Mutating a minibinder against a Lentisphaerota NAD(+) kinase

The binder covers a surface of NAD(+) kinase from Lentisphaerota made of strands, loops and nearby helices, where hydrophobic side chains lie among acidic and basic ones. All structures and binding outcomes described here are computed, not measured.

Target sequence: MKVALYGKNAESLEKILLGKGVTVVDRHREDFDLLISYGGDGAMLGAELAYPQRLKMPVRDVETAPHCPLHSVGNQIDAMLAGKLKVTKMMKLVGMTGNVKRYAINDIFIHNMNNVSALRYQVKIDDDIYAREVVGDGVGVSTVHGSTAYYRSITHGSFRVGIGIAFSNSTELLNHLVLKEESIIKVRILRGPSELVFDNSPESVKLSEGDIVTIRKSEKTAQMLGLEVFMCPECRRIRREQRAIGFEDIPL

Starting sequence of the 92-residue binder: MKKYKGLVNIAVTEKGNVYYSILNQDEDMDDLDEADSYQQEKVFEILEGDLNKDIKIIEKMEDSDGNEYEVEYIYSAKKKRIEITITDLSDE

Structure prediction before any mutation:
């Protein structure tokens, strides 16, 4: 089995992998069977953007993510070698405008490029106008996995089924929604320069007046090995407890 | 008494289609998964009623383990939102 590494400090895994008899290859040769993303959700998203549809194992780095006793990095690699980890097909979104397609695990957002001017846009859900004109900073569509990222920061909620639409700093007449997975969202740019962004990509797509972005569930998925470890509830509880201890002497 | 918060957003499109979405506002709402069916029934009653009128409904509920809750639904016709507050009456 050939393994490639992705992430800021991912080279720290190389000694562990070599010590367990795993062949480590350069990810740029693209001859790997598995890509390990080392870090948090951002590393996982970045790995999928760089190597879409390739099998990945997300592993949290030890500096930012304490773990339960069962889920040390060494134990995750042992479980990988023993064939004990599950492959999960994560839903992705696709955003389409003109001849451009972009994919995301978490979310696709359209937002203004000019901080002093609001974006104006129209929203359709399943070919039915939900909002003829929205004035605000932007609008985004989220997967279930993305509902705890930008969607949550805007709506203060999350969801377990469907796809979510959230409106950034829009009028109070416009509610955020969770729609069925097959819903199709169309956003027409009415005024203001804006950009389409997807996950944590450093690249965006410039949008102009009259452009239409269609956002829907993609037929493509992200293939993740051991997502049950990466998303372990007990490891998450331990991380919460560590953050709570750090607040003991916060001044008023 | 421990309280949990939920939000139901309602959208009406130009063709008159009504969409609704239940958004959990607490990260640890897993303890309330069994109560979701009761919340949906009352939410449907509000959705089938006059959405141009404010509505307040208070009811008591019991989960499968016998824990008792008070559930308050406040619908705002201006905002097209139902705010749900669930109070655990069994807490110590």
């Amino acid at each position: 089995m050939k393994v490639a590494l992705y992430g800021k400090n991912a080279e720290s895994l190389e000694k562990i992998l070599l010590g367990k008899g795993v062949t480590v290859v350069d990810r740029h040769r693209e001859d790997f069977d598995l890509l390990i993303s080392y870090g948090g959700d951002g590393a996982m998203l970045g790995a999928e953007l760089a190597y879409p549809q390739r099998l990945k194992m997300p592993v949290r780095d030890v500096e930012t993510a304490p773990h339960c006793p069962l889920h040390s990095v060494g134990n995750q690699i042992d479980a990988m070698l023993a064939g004990k980890l599950k492959v999960t097909k994560m839903m992705k979104l696709v955003g389409m405008t003109g001849n451009v397609k972009r994919y995301a695990i978490n979310d696709i957002f359209i937002h203004n490029m000019n901080n002093v001017s609001a974006l104006r846009y129209q929203v359709k859900i399943d070919d039915d106008i939900y909002a003829r004109e929205v004035v605000g900073d932007g609008v985004g569509v989220s997967t279930v996995h993305g509902s705890t990222a930008y969607y949550r920061s805007i709506t203060h909620g999350s969801f377990r089924v469907g796809i979510g639409i959230a409106f950034s700093n829009s009028t109070e007449l416009l509610n955020h929604l969770v729609l069925k997975e097959e819903s199709i969202i169309k956003v027409r740019i009415l005024r203001g320069p804006s950009e389409l962004v997807f996950d944590n990509s450093p690249e965006s797509v410039k949008l102009s007046e009259g452009d239409i972005v269609t956002i829907r569930k993609s037929e493509k998925t992200a293939q993740m090995l051991g997502l049950e470890v990466f998303m372990c509830p007990e490891c998450r509880r331990i991380r919460r407890e560590q953050r709570a201890i750090g607040f003991e002497d916060i001044p008023l | 008494m421990k309280k949990y918060k939920g939000l139901v957003n309602i959208a009406v499109t130009e063709k008159g289609n009504v969409y609704y979405s239940i958004l959990n506002q607490d990260e640890d709402m897993d303890d309330l998964d069994e109560a979701d069916s009761y919340q949906q029934e009352k939410v449907f009653e509000i959705l089938e009623g006059d959405l141009n009128k404010d509505i307040k409904i208070i009811e008591k509920m019991e989960d499968s383990d016998g824990n008792e809750y008070e559930v308050e639904y406040i619908y705002s016709a201006k905002k097209k939102r139902i705010e749900i507050t669930i109070t655990d009456l069994s807490d110590e």

Each round mutates the parent sequence, meaning the best design so far, and is judged against it. Mutations are always in the binder, and every residue numbered above 100 belongs to the target.

1. Q: Does T13Y tend to improve or spoil binding to the target? A: It is predicted to spoil it. In the parent, Thr13 on the binder's first strand hydrogen-bonds to the target's Asp128 and rests against Asp128 and Tyr130. The tyrosine variant cannot be placed reliably on the target, so its contacts are unknown, but the ring may be too bulky for this spot. Thr13 stays.

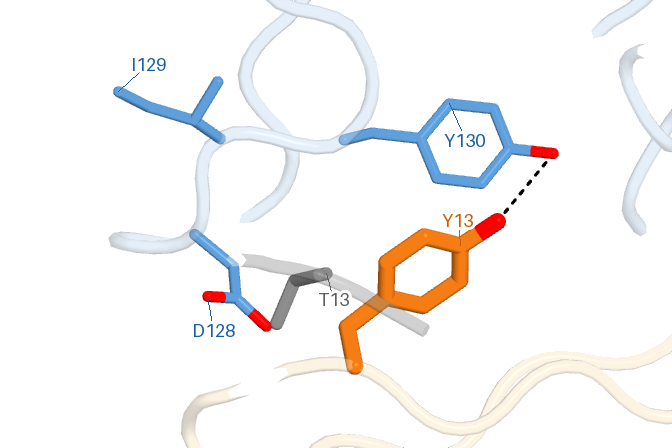
T13Y beside target Asp128, Ile129 and Tyr130, with the old side chain in gray, the new one in orange and the target's residues in blue. Dashes in these pictures mark polar contacts in a single prediction; the description keeps to bonds found in a majority of the models.

2. Q: What's the verdict on N17S? A: Unfavourable, with weaker predicted binding. Asn17, on the binder's second strand, also hydrogen-bonds to the target's Asp128. Serine is shorter and may fail to reach that carboxylate, although the variant gives no dependable structure in which to check. The parent sequence is kept.

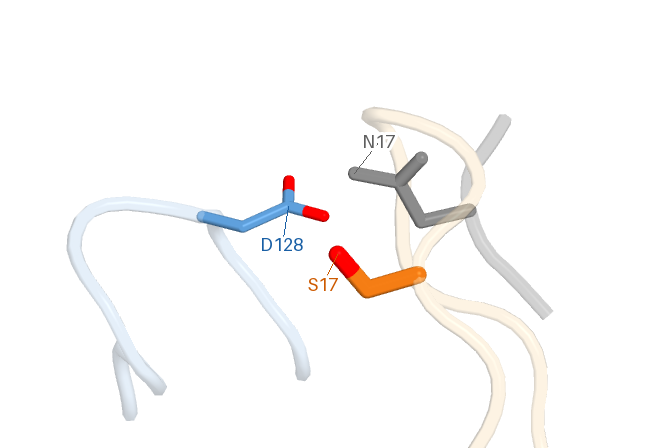
N17S with target Asp128.

3. Q: Y20F together with D30H: good idea or bad idea for binding? A: Bad idea; predicted binding drops. The binder's Tyr20, on the second strand, only grazes target Val178, while Asp30, in the first helix, forms a salt bridge with target Arg160. How the double mutant sits is uncertain. Losing a negative charge beside arginine is a plausible cost, but it cannot be separated from losing the tyrosine hydroxyl. Neither mutation is kept.

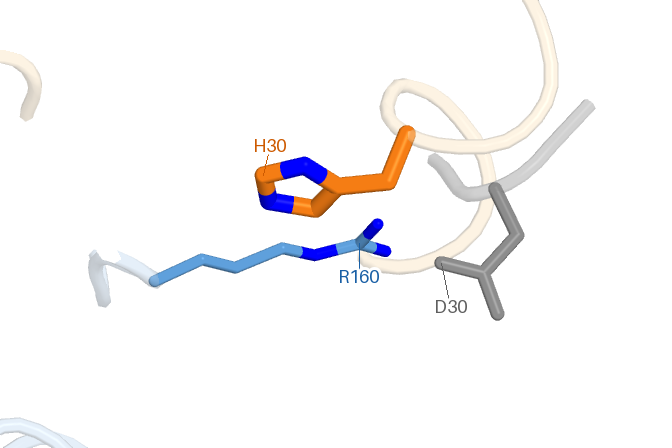
D30H near target Arg160, with the variant laid onto the earlier design's pose.

4. Q: True or false: the D36Q variant would outperform the parent sequence in binding the target. A: True, it is predicted to outperform it by a wide margin. Asp36, in the binder's second helix, has no lasting contact with the target, whereas Gln36 lies against target Arg160. The whole binder also shifts. Its Lys15 gains a hydrogen bond to the backbone of Asp127, and its Tyr19 gains one to Asp126. In exchange, its Asn9 and Ile10 lose contacts around Asn175 and His176, and its Glu14 comes near the like-charged Asp128. The longer, neutral side chain may help by favouring this new seating as well as through its own contact. D36Q is carried forward.

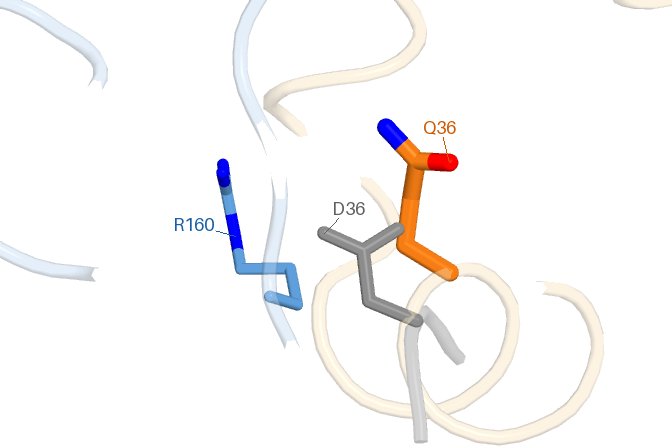
D36Q near target Arg160, with the old binder laid onto the new pose.

5. Q: With N24D and E27D, is binding tightened or loosened? A: Seemingly neither, as modelled. In the current pose, binder position 24, at the end of the second strand, holds no steady contact as either residue. Glu27, in the first helix, leans on target Arg240 and forms a salt bridge with Arg243, but sits near the acidic Glu248. The shorter Asp27 merely brushes Arg152. Giving up an attraction and a repulsion together may roughly cancel out. The parent sequence is unchanged.

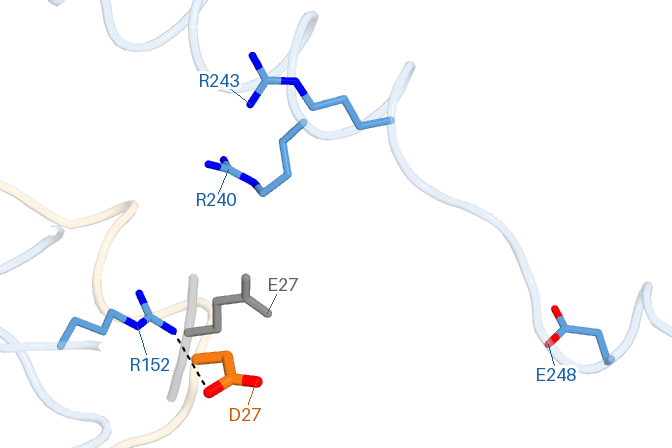
E27D with target Arg152, Arg240, Arg243 and Glu248.

6. Q: Does A11I make this a better binder? A: Yes, it is predicted to. Ala11, on the binder's first strand, scarcely reaches the target's Asn175 and Leu177, while Ile11 packs against them. The larger hydrophobic side chain probably fills space that a methyl group leaves open, outweighing the loss of packing between binder Thr13 and target Asp128. A11I joins the parent sequence.

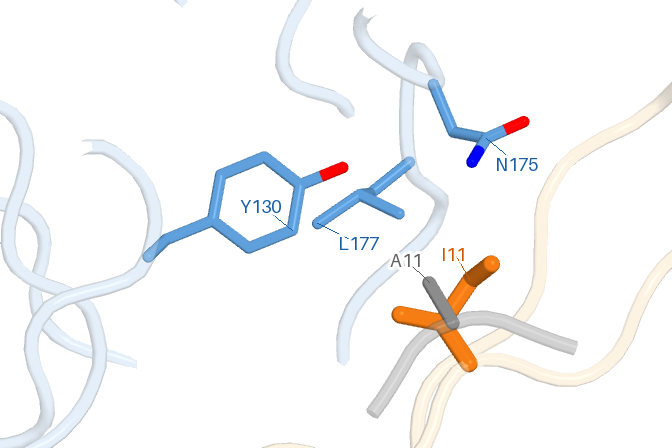
A11I with target Tyr130, Asn175 and Leu177.

7. Q: Do Y19N and S21L together tend to improve or spoil binding? A: They are predicted to spoil it badly. Both sit on the binder's second strand. Tyr19 covers the target's Ile125, Leu177 and Leu179 and hydrogen-bonds to Asp126, while Ser21 fits against Asn175 and hydrogen-bonds to the backbone of His176. No trustworthy pose emerges for the variant. Asparagine may be too polar for the hydrophobic patch, and leucine adds bulk while removing a hydroxyl, so either could be responsible. Both are dropped.

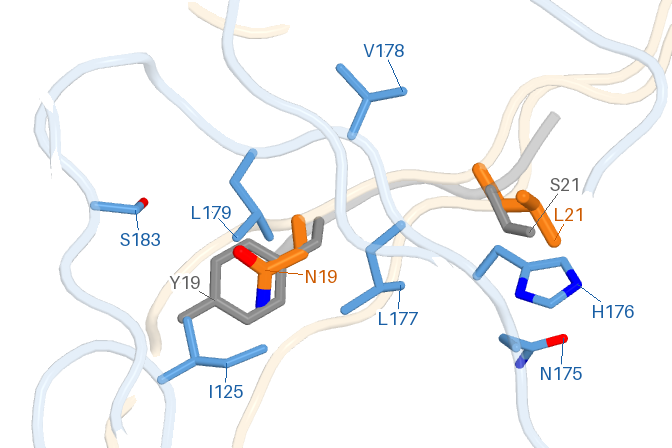
Y19N and S21L with target residues including Ile125, Asn175, His176, Leu177 and Leu179.

8. Q: What's the verdict on D33E with Q36N? A: Unfavourable, with weaker computed binding. In the binder's second helix, Glu33 keeps the salt bridges that Asp33 makes with target Arg160 and Arg236, and Asn36 rests on Arg160 as Gln36 does. The contacts therefore do not explain the decline, though the altered side-chain lengths may fit less comfortably. The parent sequence stands.

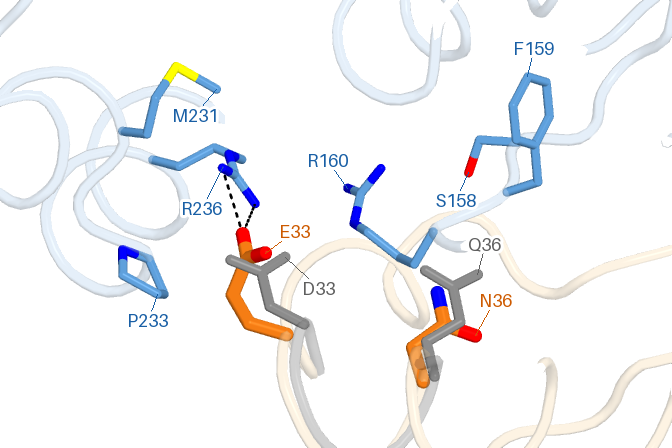
D33E and Q36N with target residues including Ser158, Phe159, Arg160 and Arg236.

9. Q: Q36D: good idea or bad idea for binding? A: Bad idea; predicted binding drops sharply. Where the binder's Gln36 packs against target Arg160, aspartate hardly meets it. Elsewhere, binder Tyr19 comes off Leu177, and the salt bridges from Asp33 to Arg236 and from Glu48 to Lys180 disappear. Contacts gained by Thr13 and Asn17 with Asp128, and by Ile22 with Phe159, evidently do not compensate. This reversal agrees with round 4 and suggests that fit matters more here than a charge opposite to arginine's. Gln36 stays.

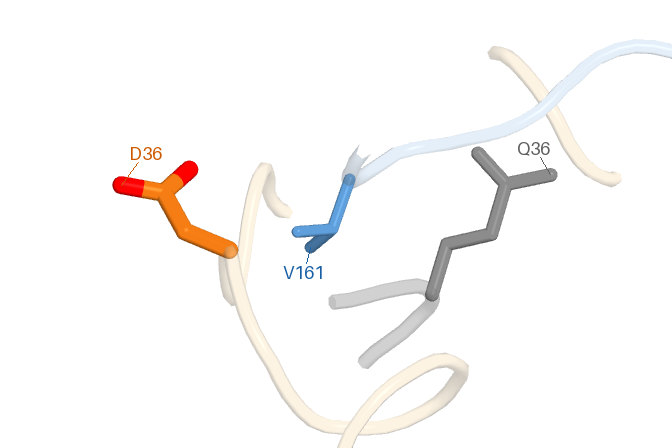
Q36D near target Val161, with the old binder laid onto the new pose.

10. Q: True or false: the E14I variant would outperform the parent sequence. A: False, it is expected to bind far more weakly. Glu14, in the loop between the binder's first two strands, forms a salt bridge with target Arg132 while lying close to the like-charged Asp128. Isoleucine can supply neither the attraction nor the repulsion, and the variant's placement is uncertain. A branched hydrophobic residue may suit these charged surroundings, or the loop's shape, poorly. Glu14 is retained.

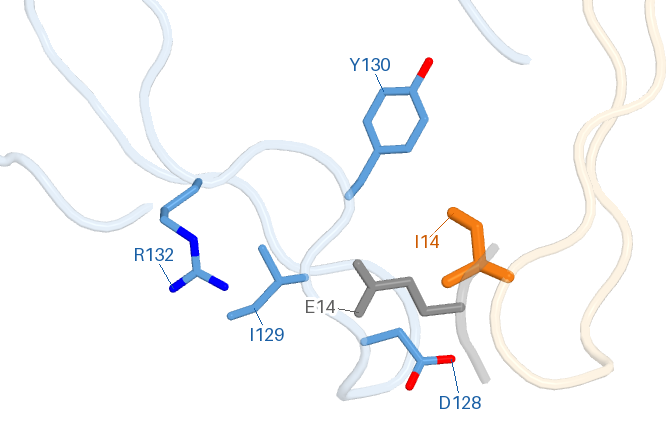
E14I with target Asp128, Ile129, Tyr130 and Arg132.

11. Q: With T13S and E41K, is binding tightened or loosened? A: Seemingly neither, by prediction. On the binder's first strand, Ser13 preserves threonine's hydrogen bond to target Asp128. In the second helix, Lys41 lies against target Val161 just as Glu41 does. A small hydroxyl-bearing residue appears sufficient at 13, and position 41 probably contributes through its carbon chain more than its charge. Neither mutation is adopted.

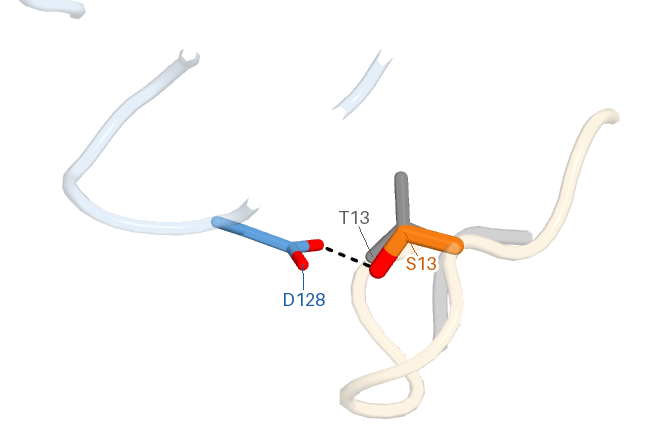
T13S with target Asp128.

12. Q: Do I11L and D33S make this a better binder? A: No, a worse one in the prediction. Leu11, on the binder's first strand, still contacts target Asn175 and Leu177. In the second helix, Ser33 gives up aspartate's salt bridges with Arg160 and Arg236 and only skims Arg160. Binder Asp30 also loses its bridge to Arg160. At target Asp128, Thr13 and Asn17 gain contacts while Lys15 loses its backbone hydrogen bond. The missing charge is the more visible explanation, but leucine's different shape may contribute. The parent sequence is kept.

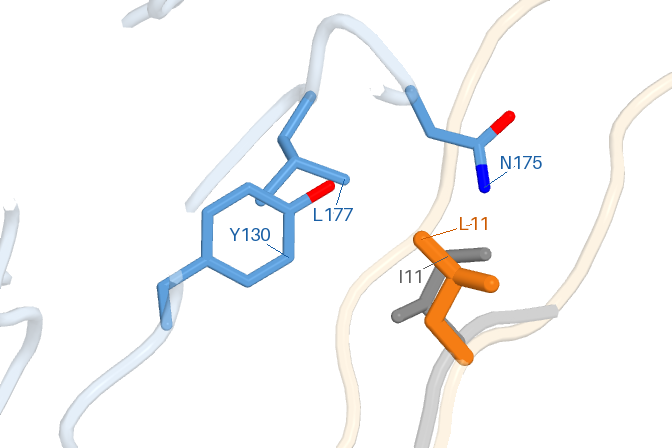
I11L with target Tyr130, Asn175 and Leu177.

13. Q: Do N9E and S37I together tend to improve or spoil binding? A: They are predicted to improve it. Binder position 9, on the first strand, only grazes target Asn175 before and after. In the second helix, Ile37 settles against target Arg160 and Val161, which serine hardly reaches. This added packing is a plausible cause, though neither mutation is tested alone. The gain comes despite lost salt bridges from binder Glu14 to Arg132, Asp30 to Arg160 and Asp33 to Arg236, so those pairings seem not to be essential. Both mutations are carried forward.

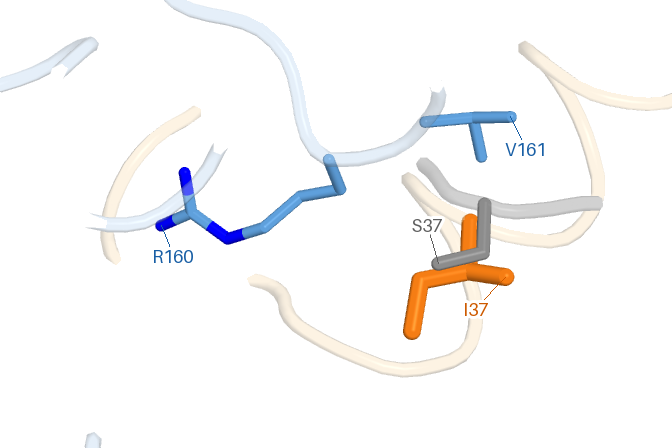
S37I with target Arg160 and Val161.

14. Q: What's the verdict on Y19A? A: Neutral, with predicted binding about the same. On the binder's second strand, Ala19 still touches target Leu177 but lacks tyrosine's packing with Ile125 and Leu179 and its hydrogen bond to Asp126. Other contacts may compensate: binder Phe44 gains packing with Val178, and the backbone of Glu14 hydrogen-bonds to Asp128, though their like charges also draw close. Losing the ring therefore seems insufficient to explain round 7, which points instead to the polar asparagine, the leucine at 21 or their combination. Tyr19 stays.

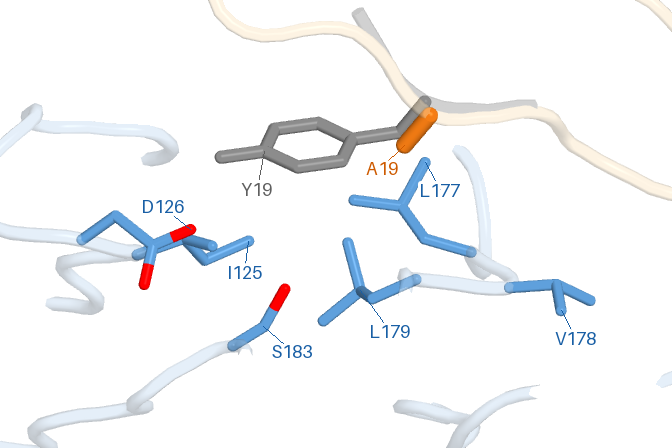
Y19A with target residues including Ile125, Asp126, Leu177 and Leu179.

The best design overall is the one from round 13. It carries N9E, A11I, D36Q and S37I, has a confidently modelled interface, and is predicted to bind far better than the starting design.

Final sequence: MKKYKGLVEIIVTEKGNVYYSILNQDEDMDDLDEAQIYQQEKVFEILEGDLNKDIKIIEKMEDSDGNEYEVEYIYSAKKKRIEITITDLSDE

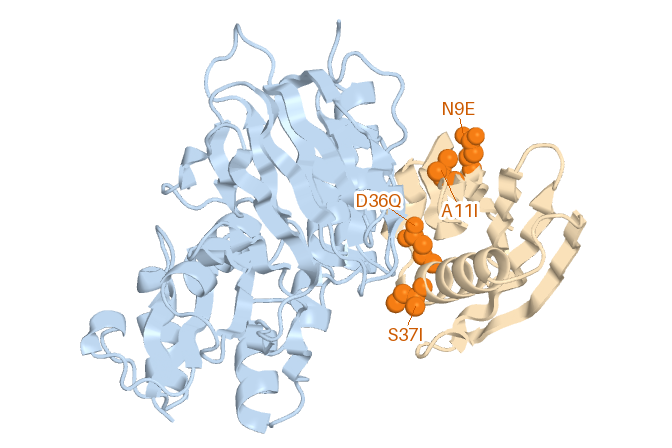
The whole final complex, with the target in pale blue, the binder in pale orange and the side chains that differ from the start as orange spheres.

What does this target want from a binder? The predictions favour side chains long enough to pack against it in two areas. Around target Arg160 and Val161, they favour a second helix with glutamine at 36 and probably isoleucine at 37, supported by Gln40, Phe44 and a long side chain of either charge at 41. Around target Asn175 to Leu179, they favour isoleucine over alanine at 11. Here the binder's Tyr20 and Ser21 hydrogen-bond to the target's backbone, and position 19 accepts tyrosine or alanine.

Around this packing, the predictions favour threonine or serine at 13 facing target Asp128, and keeping Glu14 and Asn17. The best design also meets the target's basic residues with acids, pairing binder Asp30 with Arg152, Asp31 with Arg240, Asp33 with Arg160 and Glu48 with Lys180.

The predictions argue most clearly against aspartate at 36 and isoleucine at 14, and also against tyrosine at 13 and serine at 17. They strongly disfavour Y19N with S21L, and disfavour Y20F with D30H, D33E with Q36N, and I11L with D33S, although these mutations are judged only in pairs.